Q: The target is [ribosomal protein bS18]-alanine N-acetyltransferase from Synechococcales.

Target sequence: MVTGPAPLSLSDLAACLQLDQQALGGLWTESQWRTELQEASRPGVGLWQGEALVAMACGWLILDELHITVVAVDPQWRRLGLGQQVLAALLAEARGRAASRATLEVATGNGAARGLYARFGFRDAGIRRGYYRSGEDALIQWLDLRT

Starting nanobody, numbered sequentially: QVQLQESGGGLVQAGGSLTLSCAVSGLISSIDNMGWFRQAPGKEREFVAAIDLDVGSTYYTDSVKGRFTISRDNAKNTVFLQMNSLKPEDTAVYYCAAEGGILVVRPPHFQPYNYWGQGTQVTVSS

In silico complex, binder last:
């Protein structure tokens, strides 16, 4: 049974490293994850199957903006609405902390993720060409959280 | 737990056509999107085309629009790249890639695809 969403904290470090490896192939080092989990301005939320983290969403609060840094779902747990749930929870946390806007980057070829963001009301704001190591562009999107 | 195997590369004359295939094995239900990338000698890898495996939406880099078509055959768990009107500039190693569960990644040092094939050479002679 999937539980949460729940805030991520330093006690969740091992679980974050594991999901990072499974879904992202090791995006951040242990030291970088410690920073993400310790900083009050860097909220994170997760969904759990028992003691395993199966989805996470993390971001940085900068002024009145939530800059979403990662949303990932364990590939074995996709198509169960978990990405939508963690994203909704992260956005709600940001609203509770008076954020007025949220922004994200997504690979231009990631149609599944882009479909999800359209349902939240994210709108296109630009392209960063050649942004990712693979050579793919990043689509920049913004969401107005006040309305 | 997902393996990708490209095939169909080779030597072709300018103006010709070639079809690349990417066979997918393993836990296919774990992937959401597939794509093709290419790397010419001395150049960085670049995005070519992508397809959403659920609804079939496609996206192409500008230099291949109207000439290349990405498609899939769900019965054979295969993704294709039909390359028409080939030019010497299309000469590269072509890679198939797949991703599942990656929704947002801001850090630019990341590649947003979990799984990659070994590549297949396409050479377009003038």
């Amino acid at each position: 049974m999937v539980t949460g969403p729940a805030p991520l904290s330093l006690s969740d470090l091992a679980a974050c490293l594991q999901l990072d490896q499974q879904a992202l192939g090791g995006l951040w080092t242990e030291s970088q994850w410690r920073t993400e989990l310790q900083e009050a301005s860097r909220p994170g939320v997760g969904l759990w199957q028992g003691e395993a983290l199966v989805a996470m969403a993390c971001g940085w609060l900068i002024l009145d903006e939530l800059h979403i840094t990662v949303v990932a779902v364990d590939p074995q747990w996709r198509r169960l609405g978990l990405g939508q749930q963690v994203l909704a929870a992260l956005l709600a946390e940001a609203r509770g902390r008076a954020a007025s806007r949220a922004t994200l980057e997504v690979a231009t070829g990631n149609g599944a993720a882009r479909g999800l963001y359209a349902r939240f009301g994210f709108r296109d704001a630009g392209i960063r060409r050649g942004y990712y190591r693979s050579g793919e562009d990043a689509l920049i999107q913004w969401l107005d959280l006040r309305t | 737990q997902v393996q990708l195997q490209e095939s169909g590369g080779g030597l072709v004359q300018a103006g010709g056509s070639l079809t690349l295939s990417c066979a997918v094995s393993g836990l296919i239900s774990s992937i959401d999107n597939m794509g093709w990338f290419r790397q010419a000698p001395g150049k960085e890898r670049e995005f070519v085309a992508a397809i959403d495996l659920d609804v079939g939406s496609t996206y192409y880099t500008d230099s291949v629009k109207g000439r290349f078509t990405i498609s899939r055959d769900n019965a054979k768990n295969t993704v294709f790249l039909q390359m028409n009107s080939l030019k010497p500039e299309d000469t590269a190693v072509y890679y198939c890639a797949a991703e599942g569960g990656i929704l947002v990644v801001r850090p630019p040092h990341f590649q947003p695809y979990n799984y990659w094939g070994q590549g297949t050479q396409v050479t377009v002679s003038s």

A: All structures and binding effects here are predicted by computation rather than measured in a laboratory.

Q: Would the binder with G101M and N114H be predicted to bind less well than the starting baseline?

A: Yes, less well, and with no reliable pose. In CDR3, G101 forms a backbone hydrogen bond with target V73, and N114 bonds to the backbone of target A23. Methionine may crowd the glycine's site, but either mutation could be responsible. Neither is kept.

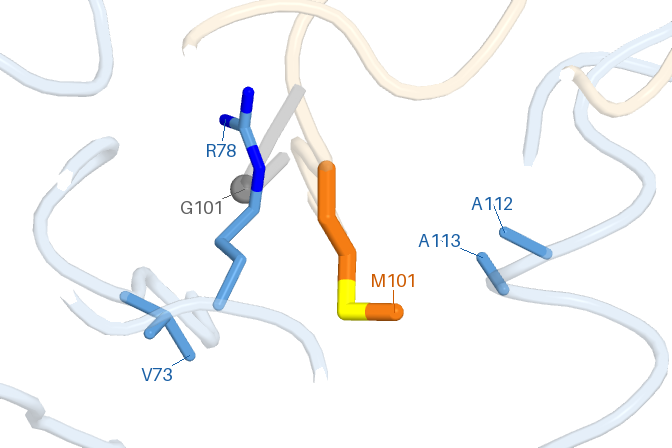
G101M near target V73, R78, A112 and A113, with the old side chain gray, the new one orange and target residues blue. Throughout, dashed lines are the polar contacts of just the one model drawn; a bond that most other predictions lack is treated as absent in the text.

Q: Would S30R with G101D be expected to raise or lower binding?

A: Lower it, most likely, again leaving the pose uncertain. In CDR1, S30 rests against target P75 and bonds to target R78 through its backbone. Both weaker variants replace G101, suggesting little room for a side chain there.

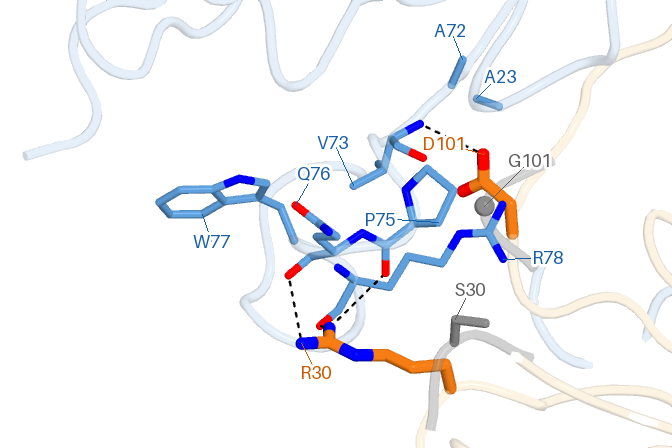
S30R and G101D near target V73, P75, Q76 and R78.

Q: If the binder carried P107S and F110Y in CDR3, would predicted binding get stronger?

A: Yes, and this becomes the baseline. Y110 keeps phenylalanine's contacts with target L24, L27 and R133, adds one with Y132, and hydrogen-bonds to the L24 backbone. Tyrosine plausibly suits a greasy patch with a polar edge. S107 gives up proline's packing against target L27 and W28 for a backbone bond to Y131. Some nearby backbone bonds disappear, and the credit cannot be divided between the mutations.

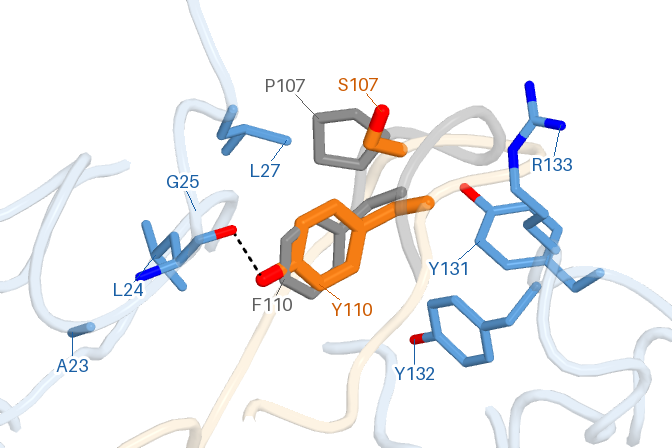
F110Y and P107S near target L24, L27, Y131, Y132 and R133.

Q: How does the S29H, G100Y variant bind in the model, compared with the baseline?

A: More weakly. Binder S29 had a backbone bond to target R78, whereas histidine only grazes R79. Y100 reaches target Q22, A23 and P75, but its neighbours pay: G101 loses its bond to target V73, and I102 its bond to target N110. The large ring probably displaces the loop.

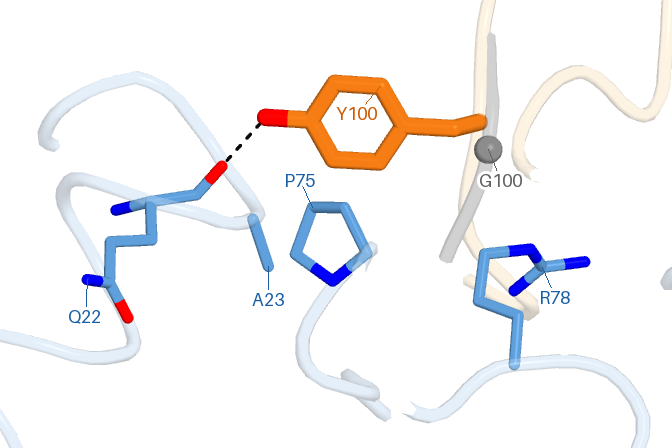
G100Y near target Q22, A23, P75 and R78.

Q: Would the D52Q, Y59F, Y110T variant be predicted to bind less well?

A: Yes, far less well, with no dependable pose. In CDR2, D52 lies against target G111, and Y59 against G109, G111 and R114. Threonine is probably too short to span target L24, L27 and Y132 as Y110 does, though the CDR2 mutations may also contribute.

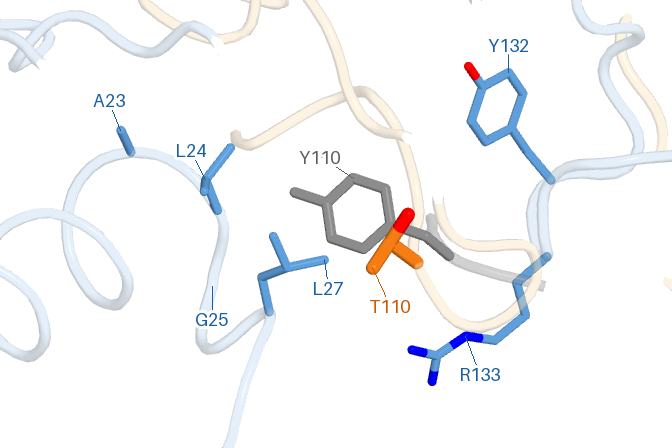
Y110T near target L24, L27, Y132 and R133.

Q: Should L27I with Y110S raise or lower predicted binding?

A: Lower it sharply, and the binder's placement becomes unclear. The binder's own L27, in CDR1, touches target Q76, and isoleucine is a conservative replacement. Losing the ring at 110 is the likelier cause, since the previous variant also lacks it.

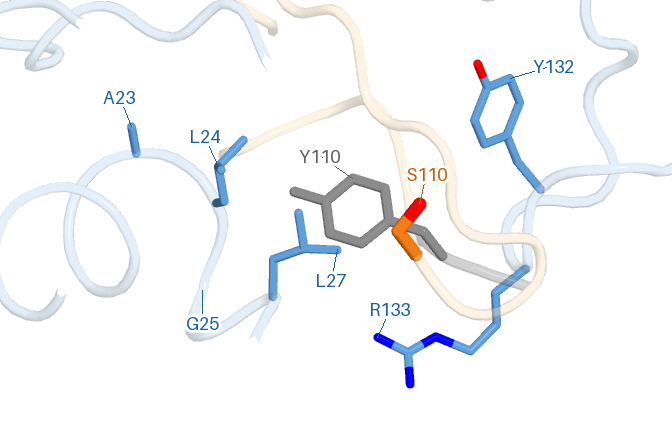
Y110S near target L24, L27, Y132 and R133.

Q: With D52Y and P108W, would modelled binding get stronger?

A: No, it would weaken greatly. Y52 adds target A112 to the existing G111 contact, while W108 leans on target Y131 as proline did. However, binder S107 and H109 lose their backbone bonds to Y131, and S29 its bond to target R78. The added bulk seems to disturb the fit.

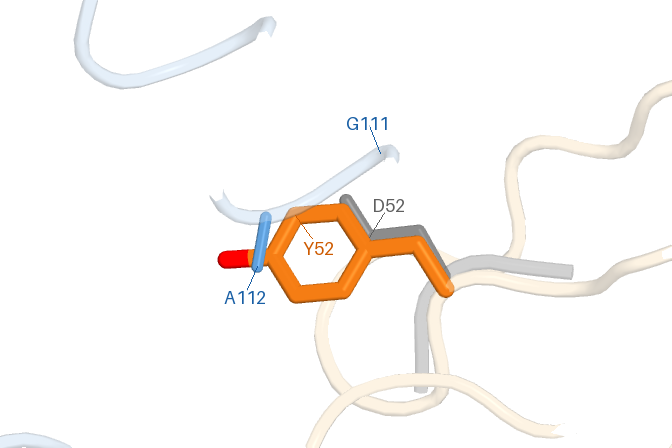
D52Y beside target G111 and A112.

Q: How does the predicted binding of the I28T, S30R, V104S variant compare?

A: It is tighter, so all three carry forward. Binder V104 sat among target I68, V70, V71, L104 and Y117. Serine touches fewer of these, but keeps the backbone pairing with V71 and adds a hydrogen bond to the backbone of target E105. A small hydroxyl may suit the exposed backbone in this otherwise greasy site.

R30 trades its backbone bond to target R78 for contact with Q76, while position 28 has no lasting contact before or after. Salt bridges also appear elsewhere, to target R79 and R129. No mutation can take sole credit, but tolerance of S30R points to G101D as the earlier problem.

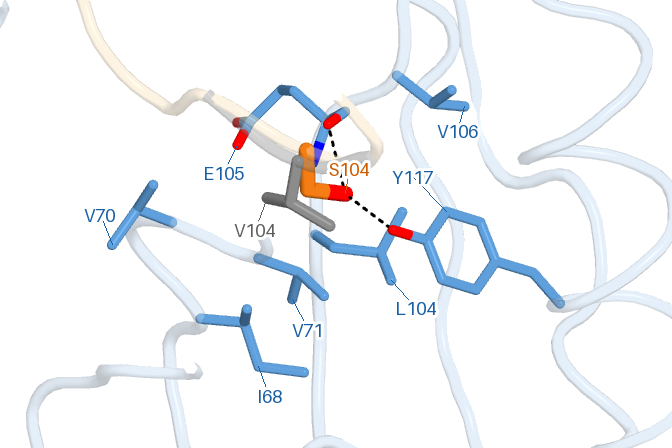
V104S among target I68, V70, V71, L104, E105 and Y117.

Q: Would the N33L, V105S variant be expected to bind less well than this baseline?

A: Yes, much less well, without a trustworthy pose. Binder N33 hydrogen-bonds to target N110 and the G111 backbone, which a leucine side chain cannot do. V105 nestles against target L27, where serine offers less nonpolar surface. Either mismatch could explain the drop.

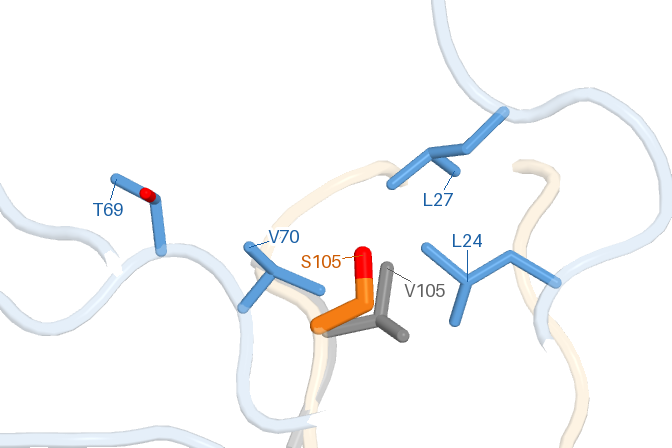
V105S near target L24, L27, T69 and V70.

Q: Would D54Y with Y113R be expected to raise or lower binding?

A: Lower it, most likely. In CDR2, position 54 exchanges its salt bridge with target R79 for simple packing. In CDR3, R113 gains a salt bridge with target E136, which tyrosine only brushed. That apparently does not compensate, and binder F47, H109 and Y110 also lose bonds to the target's backbone.

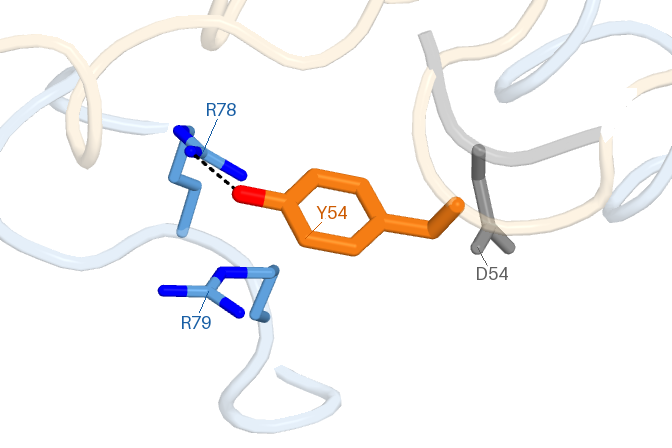
D54Y beside target R78 and R79.

Q: If the binder carried I102L, R106Y and Y113K, would predicted binding strengthen?

A: No, it would fall steeply, and no pose is convincing. Binder R106 hydrogen-bonds to target H67, pairs backbones with T69 and forms a salt bridge with E105. Tyrosine cannot supply that charge, making it the main suspect. Still, I102's fit against target L24 may matter, as may the change at 113.

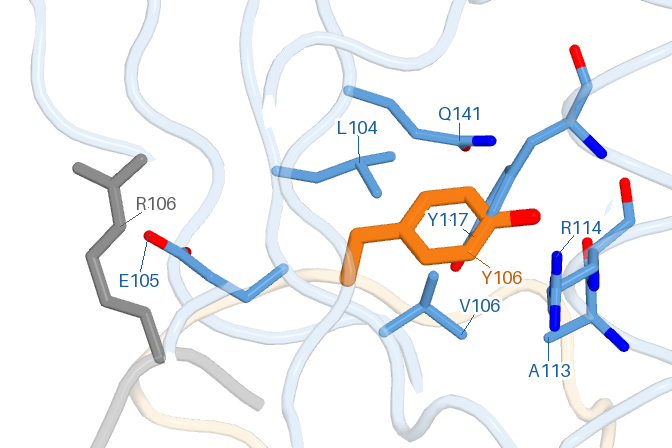
R106Y, overlaid on the earlier design's pose, near target L104, E105, V106 and Y117.

Q: How does the Y59E, E99Q variant bind in the model?

A: Much more tightly, and it becomes the baseline. Binder E59 gives up tyrosine's contact with target T108, stays against G109 and forms a salt bridge with R114. Q99 only skims target N110, where glutamate made a hydrogen bond. Binder N33 and D52 also gain contacts with target A112, although some bonds elsewhere are lost. The new charge pair is a plausible cause, but the mutations are not tested apart.

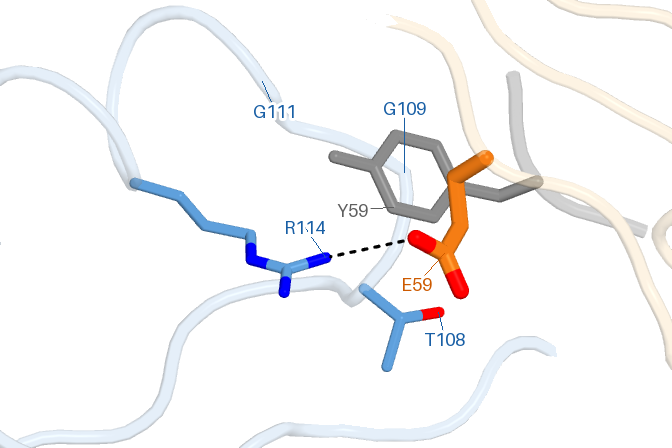
Y59E near target T108, G109, G111 and R114.

Q: Would the S29D, D32S variant be predicted to bind less well?

A: Yes, far less well. Binder D29 keeps the backbone bond to target R78, but S32 loses the salt bridge and nearly all contact with that arginine. Binder N33 also loses its bonds to target N110, G111 and A112. The acid at 32 probably anchors CDR1, and one at 29 does not appear to substitute.

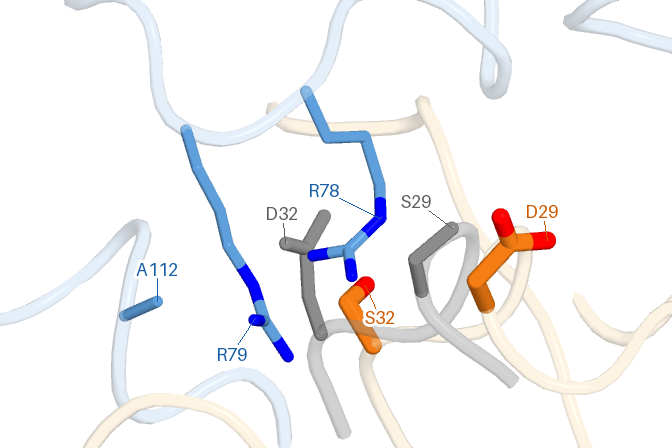
D32S and S29D near target R78, R79 and A112.

Q: Should I31W, I102F and S107M raise or lower predicted binding?

A: Lower it considerably. F102 adds target Y132 to its L24 contact, and M107 reaches target L27. But W31 lies against target R79 instead of bonding to R78, and binder S29, R30 and D32 lose contacts with R78 or P75. The larger side chains may pull CDR1 out of place.

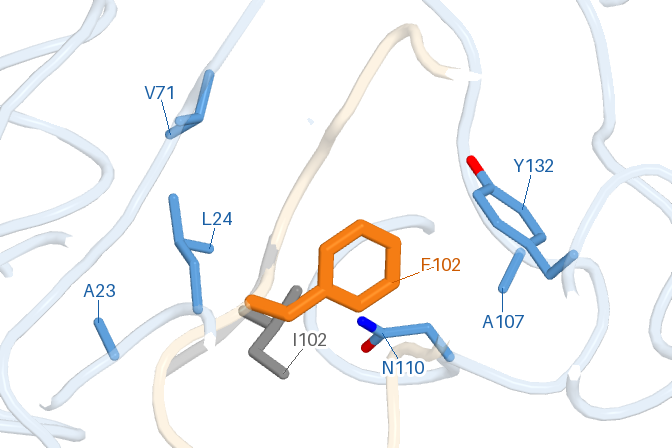
I102F near target L24, N110 and Y132.

Q: With G100F and G101P, would modelled binding get stronger?

A: No, it would be much weaker, with no credible pose. Binder G100 lightly touches target A23 and P75, and G101 pairs with the V73 backbone. Proline restricts the loop and lacks a backbone NH, while phenylalanine adds bulk where tyrosine already accompanied a loss.

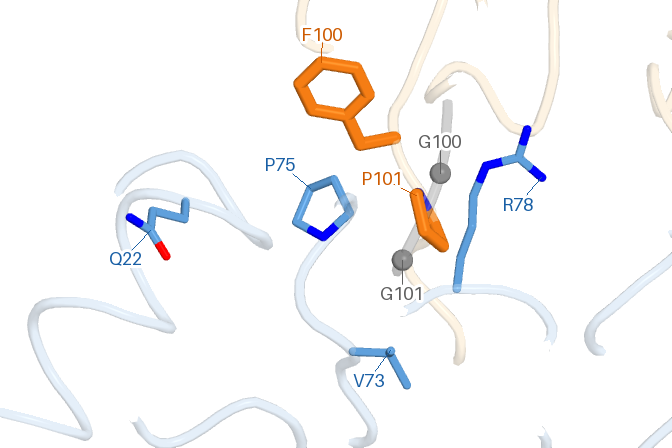
G101P and G100F near target Q22, V73, P75 and R78.

Q: Which design is best overall?

A: The one carrying I28T, S30R, Y59E, E99Q, V104S, P107S and F110Y. It has a confidently modelled interface and is predicted to bind far better than the start.

Final sequence: QVQLQESGGGLVQAGGSLTLSCAVSGLTSRIDNMGWFRQAPGKEREFVAAIDLDVGSTEYTDSVKGRFTISRDNAKNTVFLQMNSLKPEDTAVYYCAAQGGILSVRSPHYQPYNYWGQGTQVTVSS

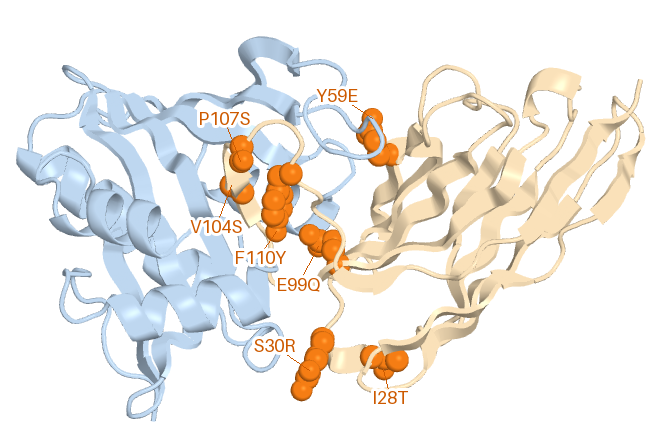
The final complex, with the target pale blue, the binder pale orange and side chains that differ from the start as orange spheres.

Q: What does this target want from a binder?

A: The predictions favor a CDR3 that pairs backbones with target T69, V71 and V73, with glycines at binder positions 100 and 101. They favor aliphatic side chains at 102, 103 and 105, serine at 104 and 107, arginine at 106 facing target E105, and tyrosine at 110 against target L24, L27 and Y132. Outside CDR3, they favor acids at 32 and 59 facing target R78 and R114, and asparagine at 33 bonding to the target's N110 loop.

Since mutations always come in groups, each preference is an inference. The predictions argue against replacing the two glycines, shrinking the ring at 110, removing those charge pairs, or adding large aromatics that gain local contacts at the expense of backbone hydrogen bonds.